Side-chain swaps in a minibinder against an MPN domain-containing protein

The target is an MPN domain-containing protein from the Terrabacteria group.

Target sequence: MIILPSDVLADMVDHARQAAPIEACGLLAGTGSTVERIYRLTNVERSPEHFSLDPREQFAAVKDARGRRLEILALYHSHPATPARMSAEDLRLAFTPGIRYVIVSLADPNRPVIKGFSVSNGQPVEEPVLIT

Starting binder: MKRRLEKRLEEIFEAYYEFAKEELKDISESALKEFKEKIEEKYEKFKEKLEKKNYEKMSPHELGMALPEFNFKLSEEFEDFLERKLRERRQ

Co-folded model of the target and the binder:
Amino acid sequence: MIILPSDVLADMVDHARQAAPIEACGLLAGTGSTVERIYRLTNVERSPEHFSLDPREQFAAVKDARGRRLEILALYHSHPATPARMSAEDLRLAFTPGIRYVIVSLADPNRPVIKGFSVSNGQPVEEPVLIT
Amino acid sequence: MKRRLEKRLEEIFEAYYEFAKEELKDISESALKEFKEKIEEKYEKFKEKLEKKNYEKMSPHELGMALPEFNFKLSEEFEDFLERKLRERRQ
Repeated sequence: MIILPSDVLADMVDHARQAAPIEACGLLAGTGSTVERIYRLTNVERSPEHFSLDPREQFAAVKDARGRRLEILALYHSHPATPARMSAEDLRLAFTPGIRYVIVSLADPNRPVIKGFSVSNGQPVEEPVLIT
Repeated sequence: MKRRLEKRLEEIFEAYYEFAKEELKDISESALKEFKEKIEEKYEKFKEKLEKKNYEKMSPHELGMALPEFNFKLSEEFEDFLERKLRERRQ
């Protein structure tokens, strides 16, 4: 389960809209299941179909989060033109069982779709995203 | 794809080493050397793991999903290392 404050949701959707047609990406930090802070990161691929986080930005975000006594809870990225979907093939090399994946779809730009996933036995498992 | 993966991993290693060097500059040169050896071991182990996964067919999307894990592991190792070194200085 991922508890997402409405201001963080709005920030993440804004990032996805501003970056489109390029995939946006970033990190969500907080405590337990509750997100408290968003880190917008640079997609160094600058691609509409895939992303790669800037490693310096990722290291800085992790350091900032720990200084605030927060944990990284999720990695997010956007799908500018496709549904918020995750497949087992997308996760073939994913090795972090404690991190959630959040996808923002702008396939309908007027109706952003947010989905959260965990990984179990190499398979994506959709998790509830509770907006607060 | 193998060359692209290896290049990406080298960029992450180099970026993290420079990050750690800045954070460790006030502790000691020997601490930096010790940490460099530790992350080089992690880099080689991670590369071996990916080779066993037959990454020849890895797409750029799969690479983007996998590399953050390596970065998180490096960050965790660094924070544990730094905490230990700071504790040693206080004694």

All structures and binding effects here are a prediction model's estimates, not measurements.

1. Note re N54S+E69L+N71E: predicted affinity drops sharply. The model cannot place this variant reliably. In the starting binder, E69 hydrogen-bonds to the backbone of target F95 and T96, and N71 to target Q58, while N54 only grazes target R92. Leucine cannot supply such side-chain bonds, a possible cause. The start remains the working design.

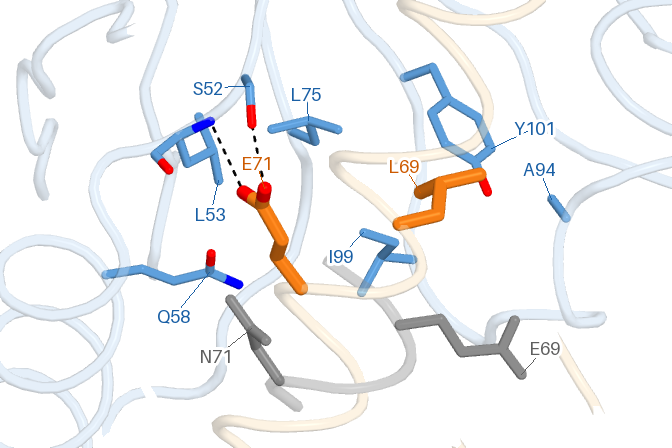
E69L and N71E near target L53, Q58, A94 and Y101, with old side chains gray, new ones orange and target residues blue. These views use one predicted model apiece and draw its polar contacts as dashes; the description keeps to bonds found in a majority of the models.

2. H61P+E76D yields a binder expected to grip the target less firmly than the working design. Again no dependable pose emerges. Binder H61 normally lies against target H50 and hydrogen-bonds to target D90, whereas E76 is peripheral. Proline cannot make that bond and may disturb the start of helix 3. Neither swap is kept.

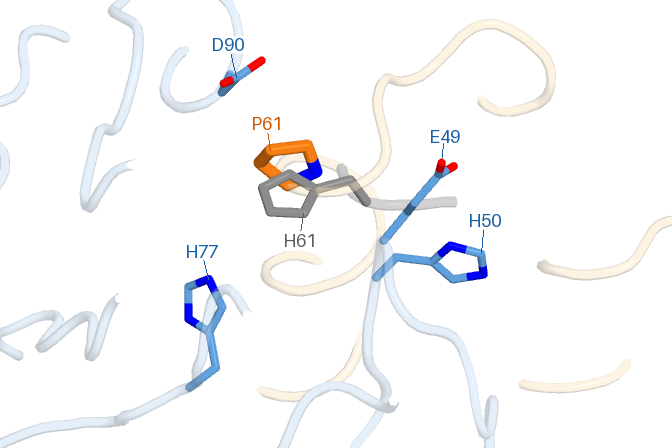
H61P with target E49, H50, H77 and D90.

3. Judged against the working design, the M58Q+N71W variant's modelled hold is far looser. Its placement is uncertain, so only the old contacts offer clues. Glutamine is a more polar partner than methionine for target L93, and tryptophan may be too bulky where N71 meets target Q58 and F59. Both are dropped.

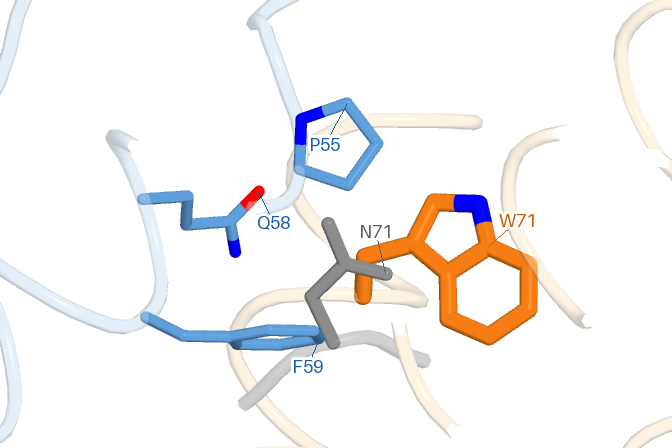
N71W with target P55, Q58 and F59.

4. With the working design as the baseline, Y16I+E62S raises predicted affinity greatly. Binder E62 forms a salt bridge with target R92 but also sits near the like-charged target E89. Serine instead hydrogen-bonds to that glutamate's backbone and touches target L93. Relief of repulsion plausibly outweighs the lost bridge, though I16, which still meets target F59 from helix 1, may contribute. This becomes the working design.

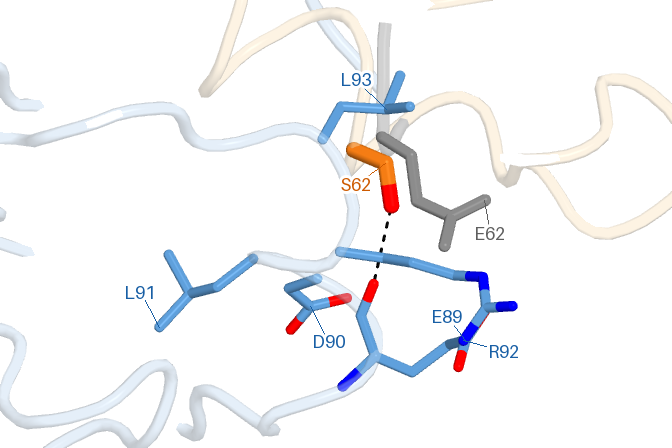
E62S with target E89, D90, R92 and L93.

5. The computed affinity of M58F+P68F+E79Y, set against the working design, comes out ahead. In helix 3, P68 touches target L53 and L75; phenylalanine also reaches target L27 and I99 and keeps the backbone bond to target Q58. It appears to fill a hydrophobic pocket better. Loop residue F58 adds target R92 to its L93 contact, and Y79 rests against target R66 without the former salt bridge. Credit cannot be divided, and all three carry forward.

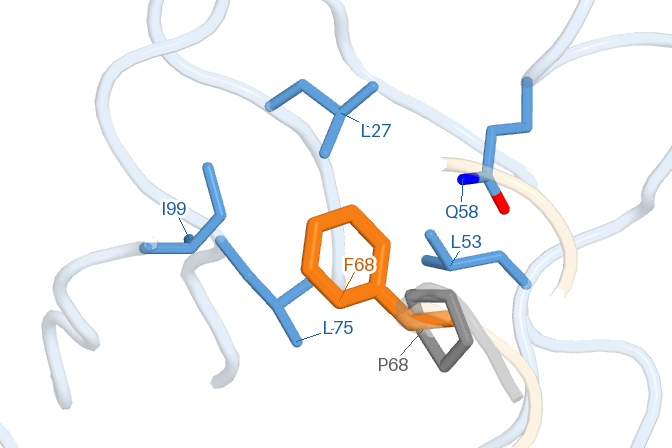
P68F with target L27, L53, Q58, L75 and I99.

6. The binder with E23K+K49R+K73Y should bind much less avidly than the working design. Binder E23's salt bridge to target K63 gives way to two neighbouring positive charges, a likely penalty. Y73 also loses the lysine's hydrogen bond to target T96, while R49 still leans on target F95. The swaps are discarded.

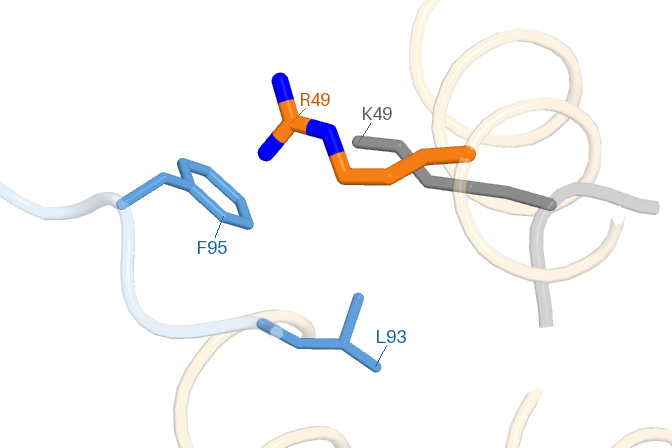
K49R with target L93 and F95.

7. Note re F19D+L67M+F68Y: affinity is predicted to weaken greatly. Binder F19 spans target F59 and K63, but aspartate reaches only F59, putting charge beside an aromatic ring. Y68 retains the pocket contacts, though its hydroxyl may be costly to bury. M67, like leucine, just brushes target S52. The working design stands.

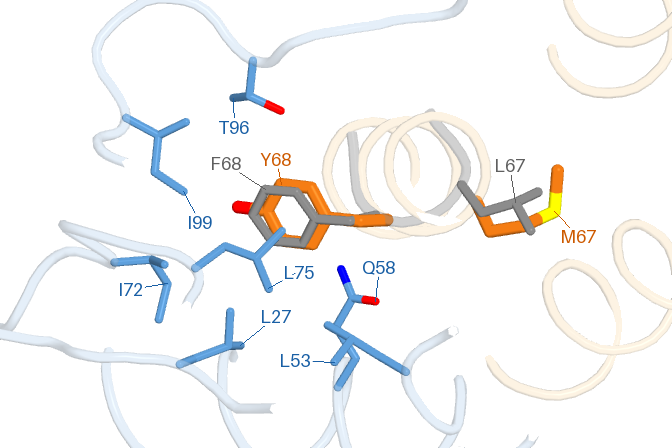
F68Y and L67M with target L27, L53, Q58, L75 and I99.

8. Y55F+N71T+F72L yields a binder modelled to grip less firmly than the working design. T71 stays beside target Q58 and F59 but lacks asparagine's hydrogen bond to Q58. F55 loses the loop tyrosine's contact with target L93, and L72 keeps target I72 but not I99. Any of these losses could matter, and the set is dropped.

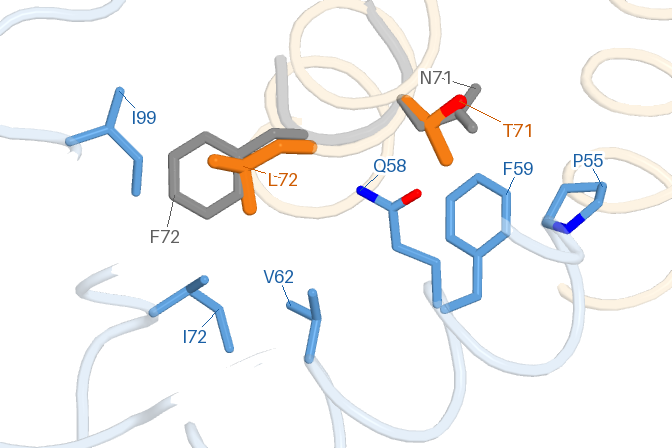
N71T and F72L with target Q58, F59, I72 and I99.

9. Against the working design, the K49F+A66L+Y79L variant's predicted hold is looser. F49 shifts from target F95 to L93, L66 adds target F95, and L79 extends beyond target R66 to V62 and K63. Meanwhile binder L50 loses target L93, and binder F19 and E23 no longer nestle against target K63. The added hydrophobic bulk may displace existing contacts. Nothing is kept.

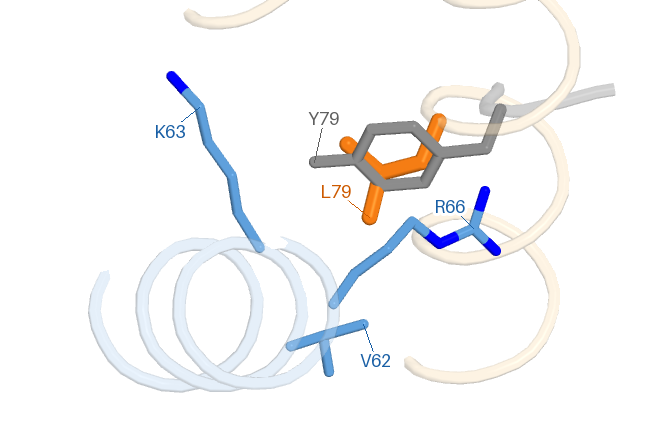
Y79L with target V62, K63 and R66.

10. Relative to the working design, I12M+A15E+L74W lowers computed affinity. Binder A15 fits against target P55, R56 and F59. Glutamate gives up that fit and lies near the negative target D54, which suggests a need for something small and neutral. M12 and W74 keep their respective target partners, P55 and F59, although binder N71 loses its bond to target Q58. The working design is unchanged.

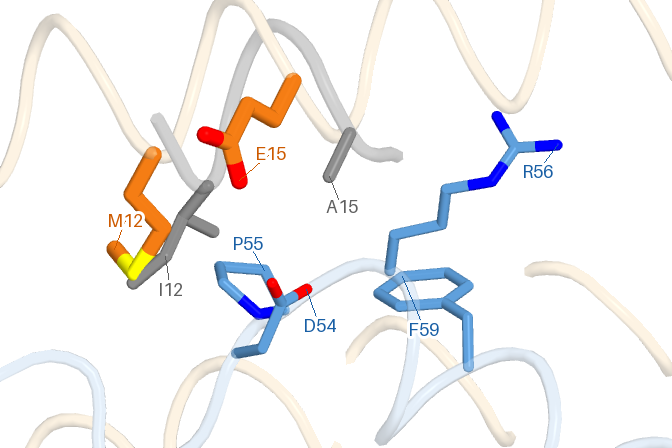
A15E and I12M with target D54, P55, R56 and F59.

11. The predicted affinity of M65I+F72L+R89L comes out ahead of the working design's. I65 keeps target D90 and Y101 but lets go of M86, L72 touches target I72 and I99 as phenylalanine does, and binder position 89 has no stable contact either way. Elsewhere, binder F68 gains target Y101 and binder R4 gains target H50. The contacts do not clearly explain the gain, and F72L also appears in the losing variant 8, so context may matter. This is the new working design.

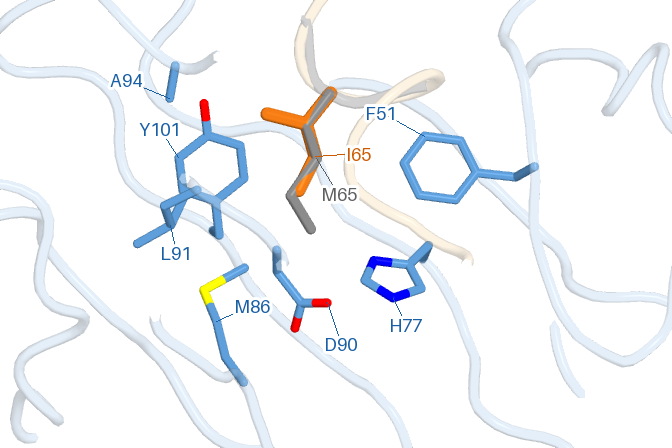
M65I with target F51, M86, D90 and Y101.

12. The binder with R8Y+E18Q+E23D is expected to bind far less avidly than the working design. Binder R8 forms a salt bridge with target E45 and a hydrogen bond to the backbone of target V44. Tyrosine makes neither, probably costing helix 1 an anchor. The shorter D23 still pairs with target K63 but less snugly, and Q18 loses a faint contact with target R56. None carries forward.

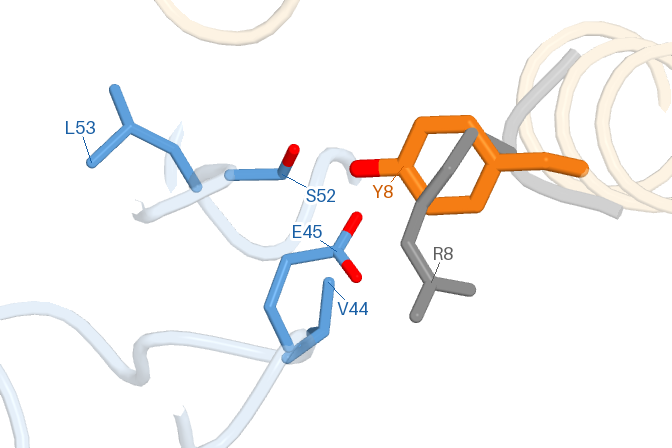
R8Y with target V44, E45, S52 and L53.

13. Note re S59R+I65Y+N71L: modelled affinity weakens. Y65 reaches further, adding target F51, L75 and M86 and a hydrogen bond to target H77. R59 trades serine's hydrogen bond to target D90 for a salt bridge. L71, however, cannot hydrogen-bond to target Q58. That loss or crowding around the tyrosine may outweigh the extra contacts. The swaps are set aside.

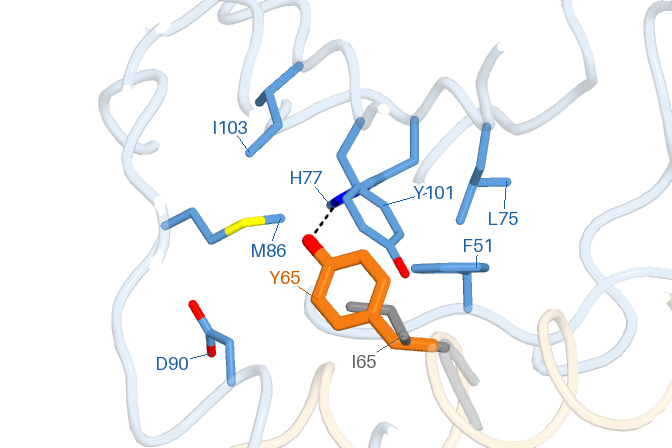
I65Y with target F51, L75, H77, M86, D90 and Y101.

14. K53F+L74I+Y79K yields a binder predicted to grip less firmly than the working design. The swapped residues keep their target partners: L93, F59 and R66, in that order. Lysine beside an arginine may be unfavorable, and binder N71 now bonds to the backbone of target P55 instead of Q58, but the cause is unclear. The working design stays.

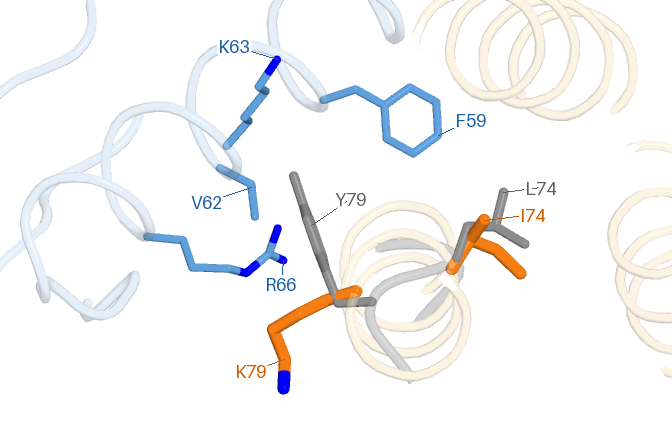
Y79K and L74I with target F59, V62, K63 and R66.

15. Compared with the working design, the P60F+F70D variant's computed hold is much looser. F60 presses on target H50, which the loop proline only skims, while binder R4 loses close contact with target H50 and E45. D70 gives up a light touch on target F95. Losing proline's rigidity, or replacing a hydrophobic ring in helix 3 with a charge, may unsettle the binder itself. Both are dropped.

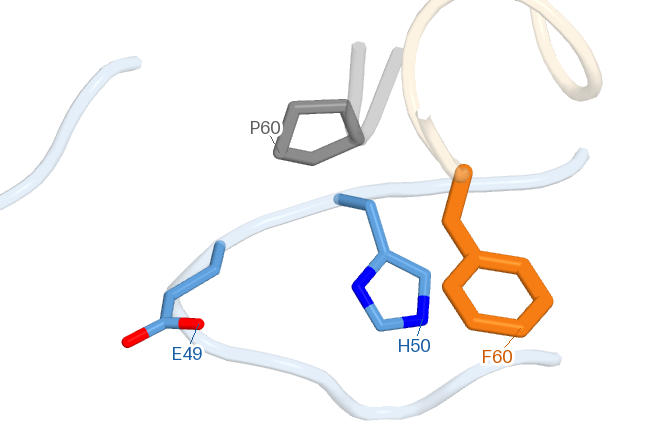
P60F with target E49 and H50.

16. From the working design's baseline, F68L+S75R+Y79F lowers predicted affinity steeply. L68 keeps target L75 and the backbone bond to Q58 but no longer reaches L27, L53, I99 or Y101, apparently underfilling the pocket. R75 gains contact with target F59 and V62 but brings positive charge near target R66, which F79 still touches. Binder E69 also loses a hydrogen bond to target T96. The set is discarded.

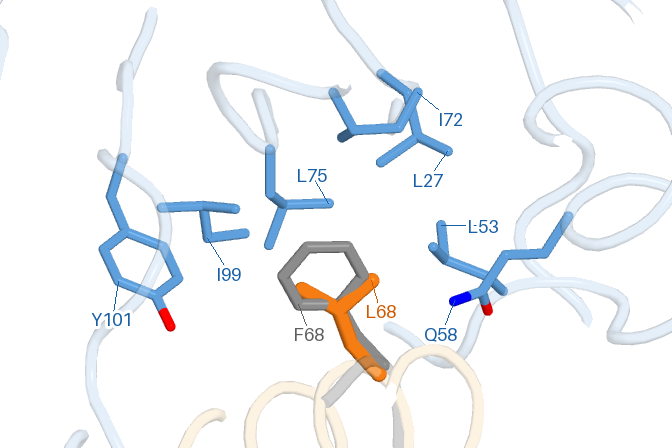
F68L with target L27, L53, L75, I99 and Y101.

17. The modelled affinity of F58Y+G64K+Y79F comes out far behind the working design's. Y58 keeps target R92 and L93, and F79 spreads from target R66 onto V62 and K63. K64, replacing a glycine close to target F51 and S52, forms a salt bridge with target E45, while binder R4 loses its own bridge to that residue. The lysine may be competing for an occupied partner in a tight space. These swaps are not kept.

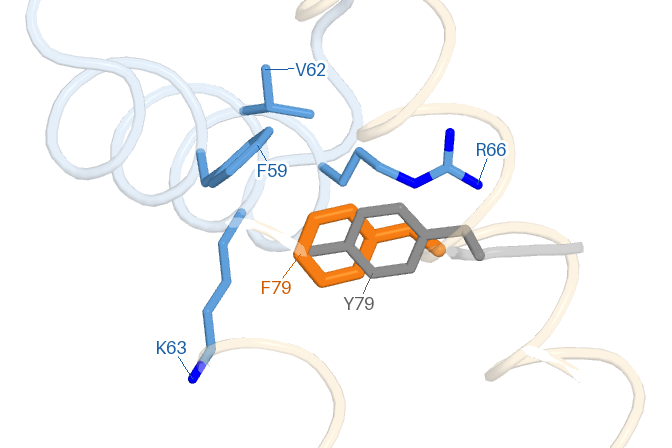
Y79F with target F59, V62, K63 and R66.

The best design overall is variant 11, predicted to bind far better than the start. It carries Y16I+M58F+E62S+M65I+P68F+F72L+E79Y+R89L, and its interface is modelled with confidence.

Final binder: MKRRLEKRLEEIFEAIYEFAKEELKDISESALKEFKEKIEEKYEKFKEKLEKKNYEKFSPHSLGIALFEFNLKLSEEFYDFLERKLRELRQ

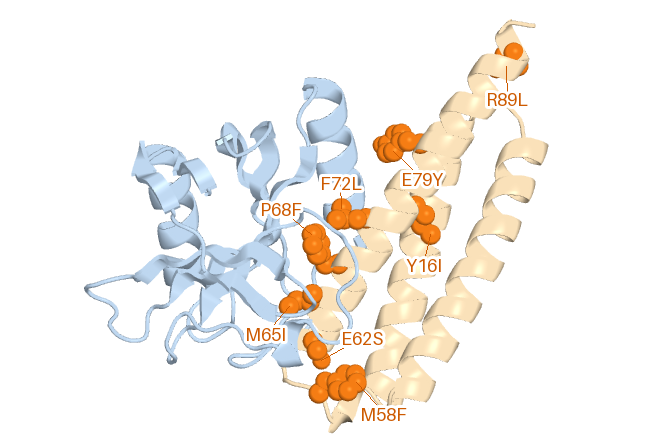
The final complex, with the target pale blue, the binder pale orange and side chains that differ from the start as orange spheres.

What this target wants has to be inferred from swaps made in groups. The predictions favor a hydrophobic centre on binder helix 3, with phenylalanine at 68 filling the pocket of target L27, L53, L75, I99 and Y101, flanked by the moderately sized I65 and L72. Around it they favor precise polar partners: binder N71 for target Q58, E69 for the target backbone at F95 and T96, and H61 near target H50. Every variant replacing one of those fares worse.

On helix 1, the predictions favor arginines at 4 and 8 facing target E45, a small A15 and hydrophobic I16 and F19 against target F59, and glutamate at 23 facing target K63. At the edges they favor a small neutral residue at binder 62, phenylalanine at 58 against target L93 and tyrosine at 79 against target R66, with P60 and G64 left in place.

They disfavor negative charge near target D54 or E89, positive charge near target K63 or R66, and bulk added merely to touch more of the target, since extra contacts often accompany weaker predicted binding.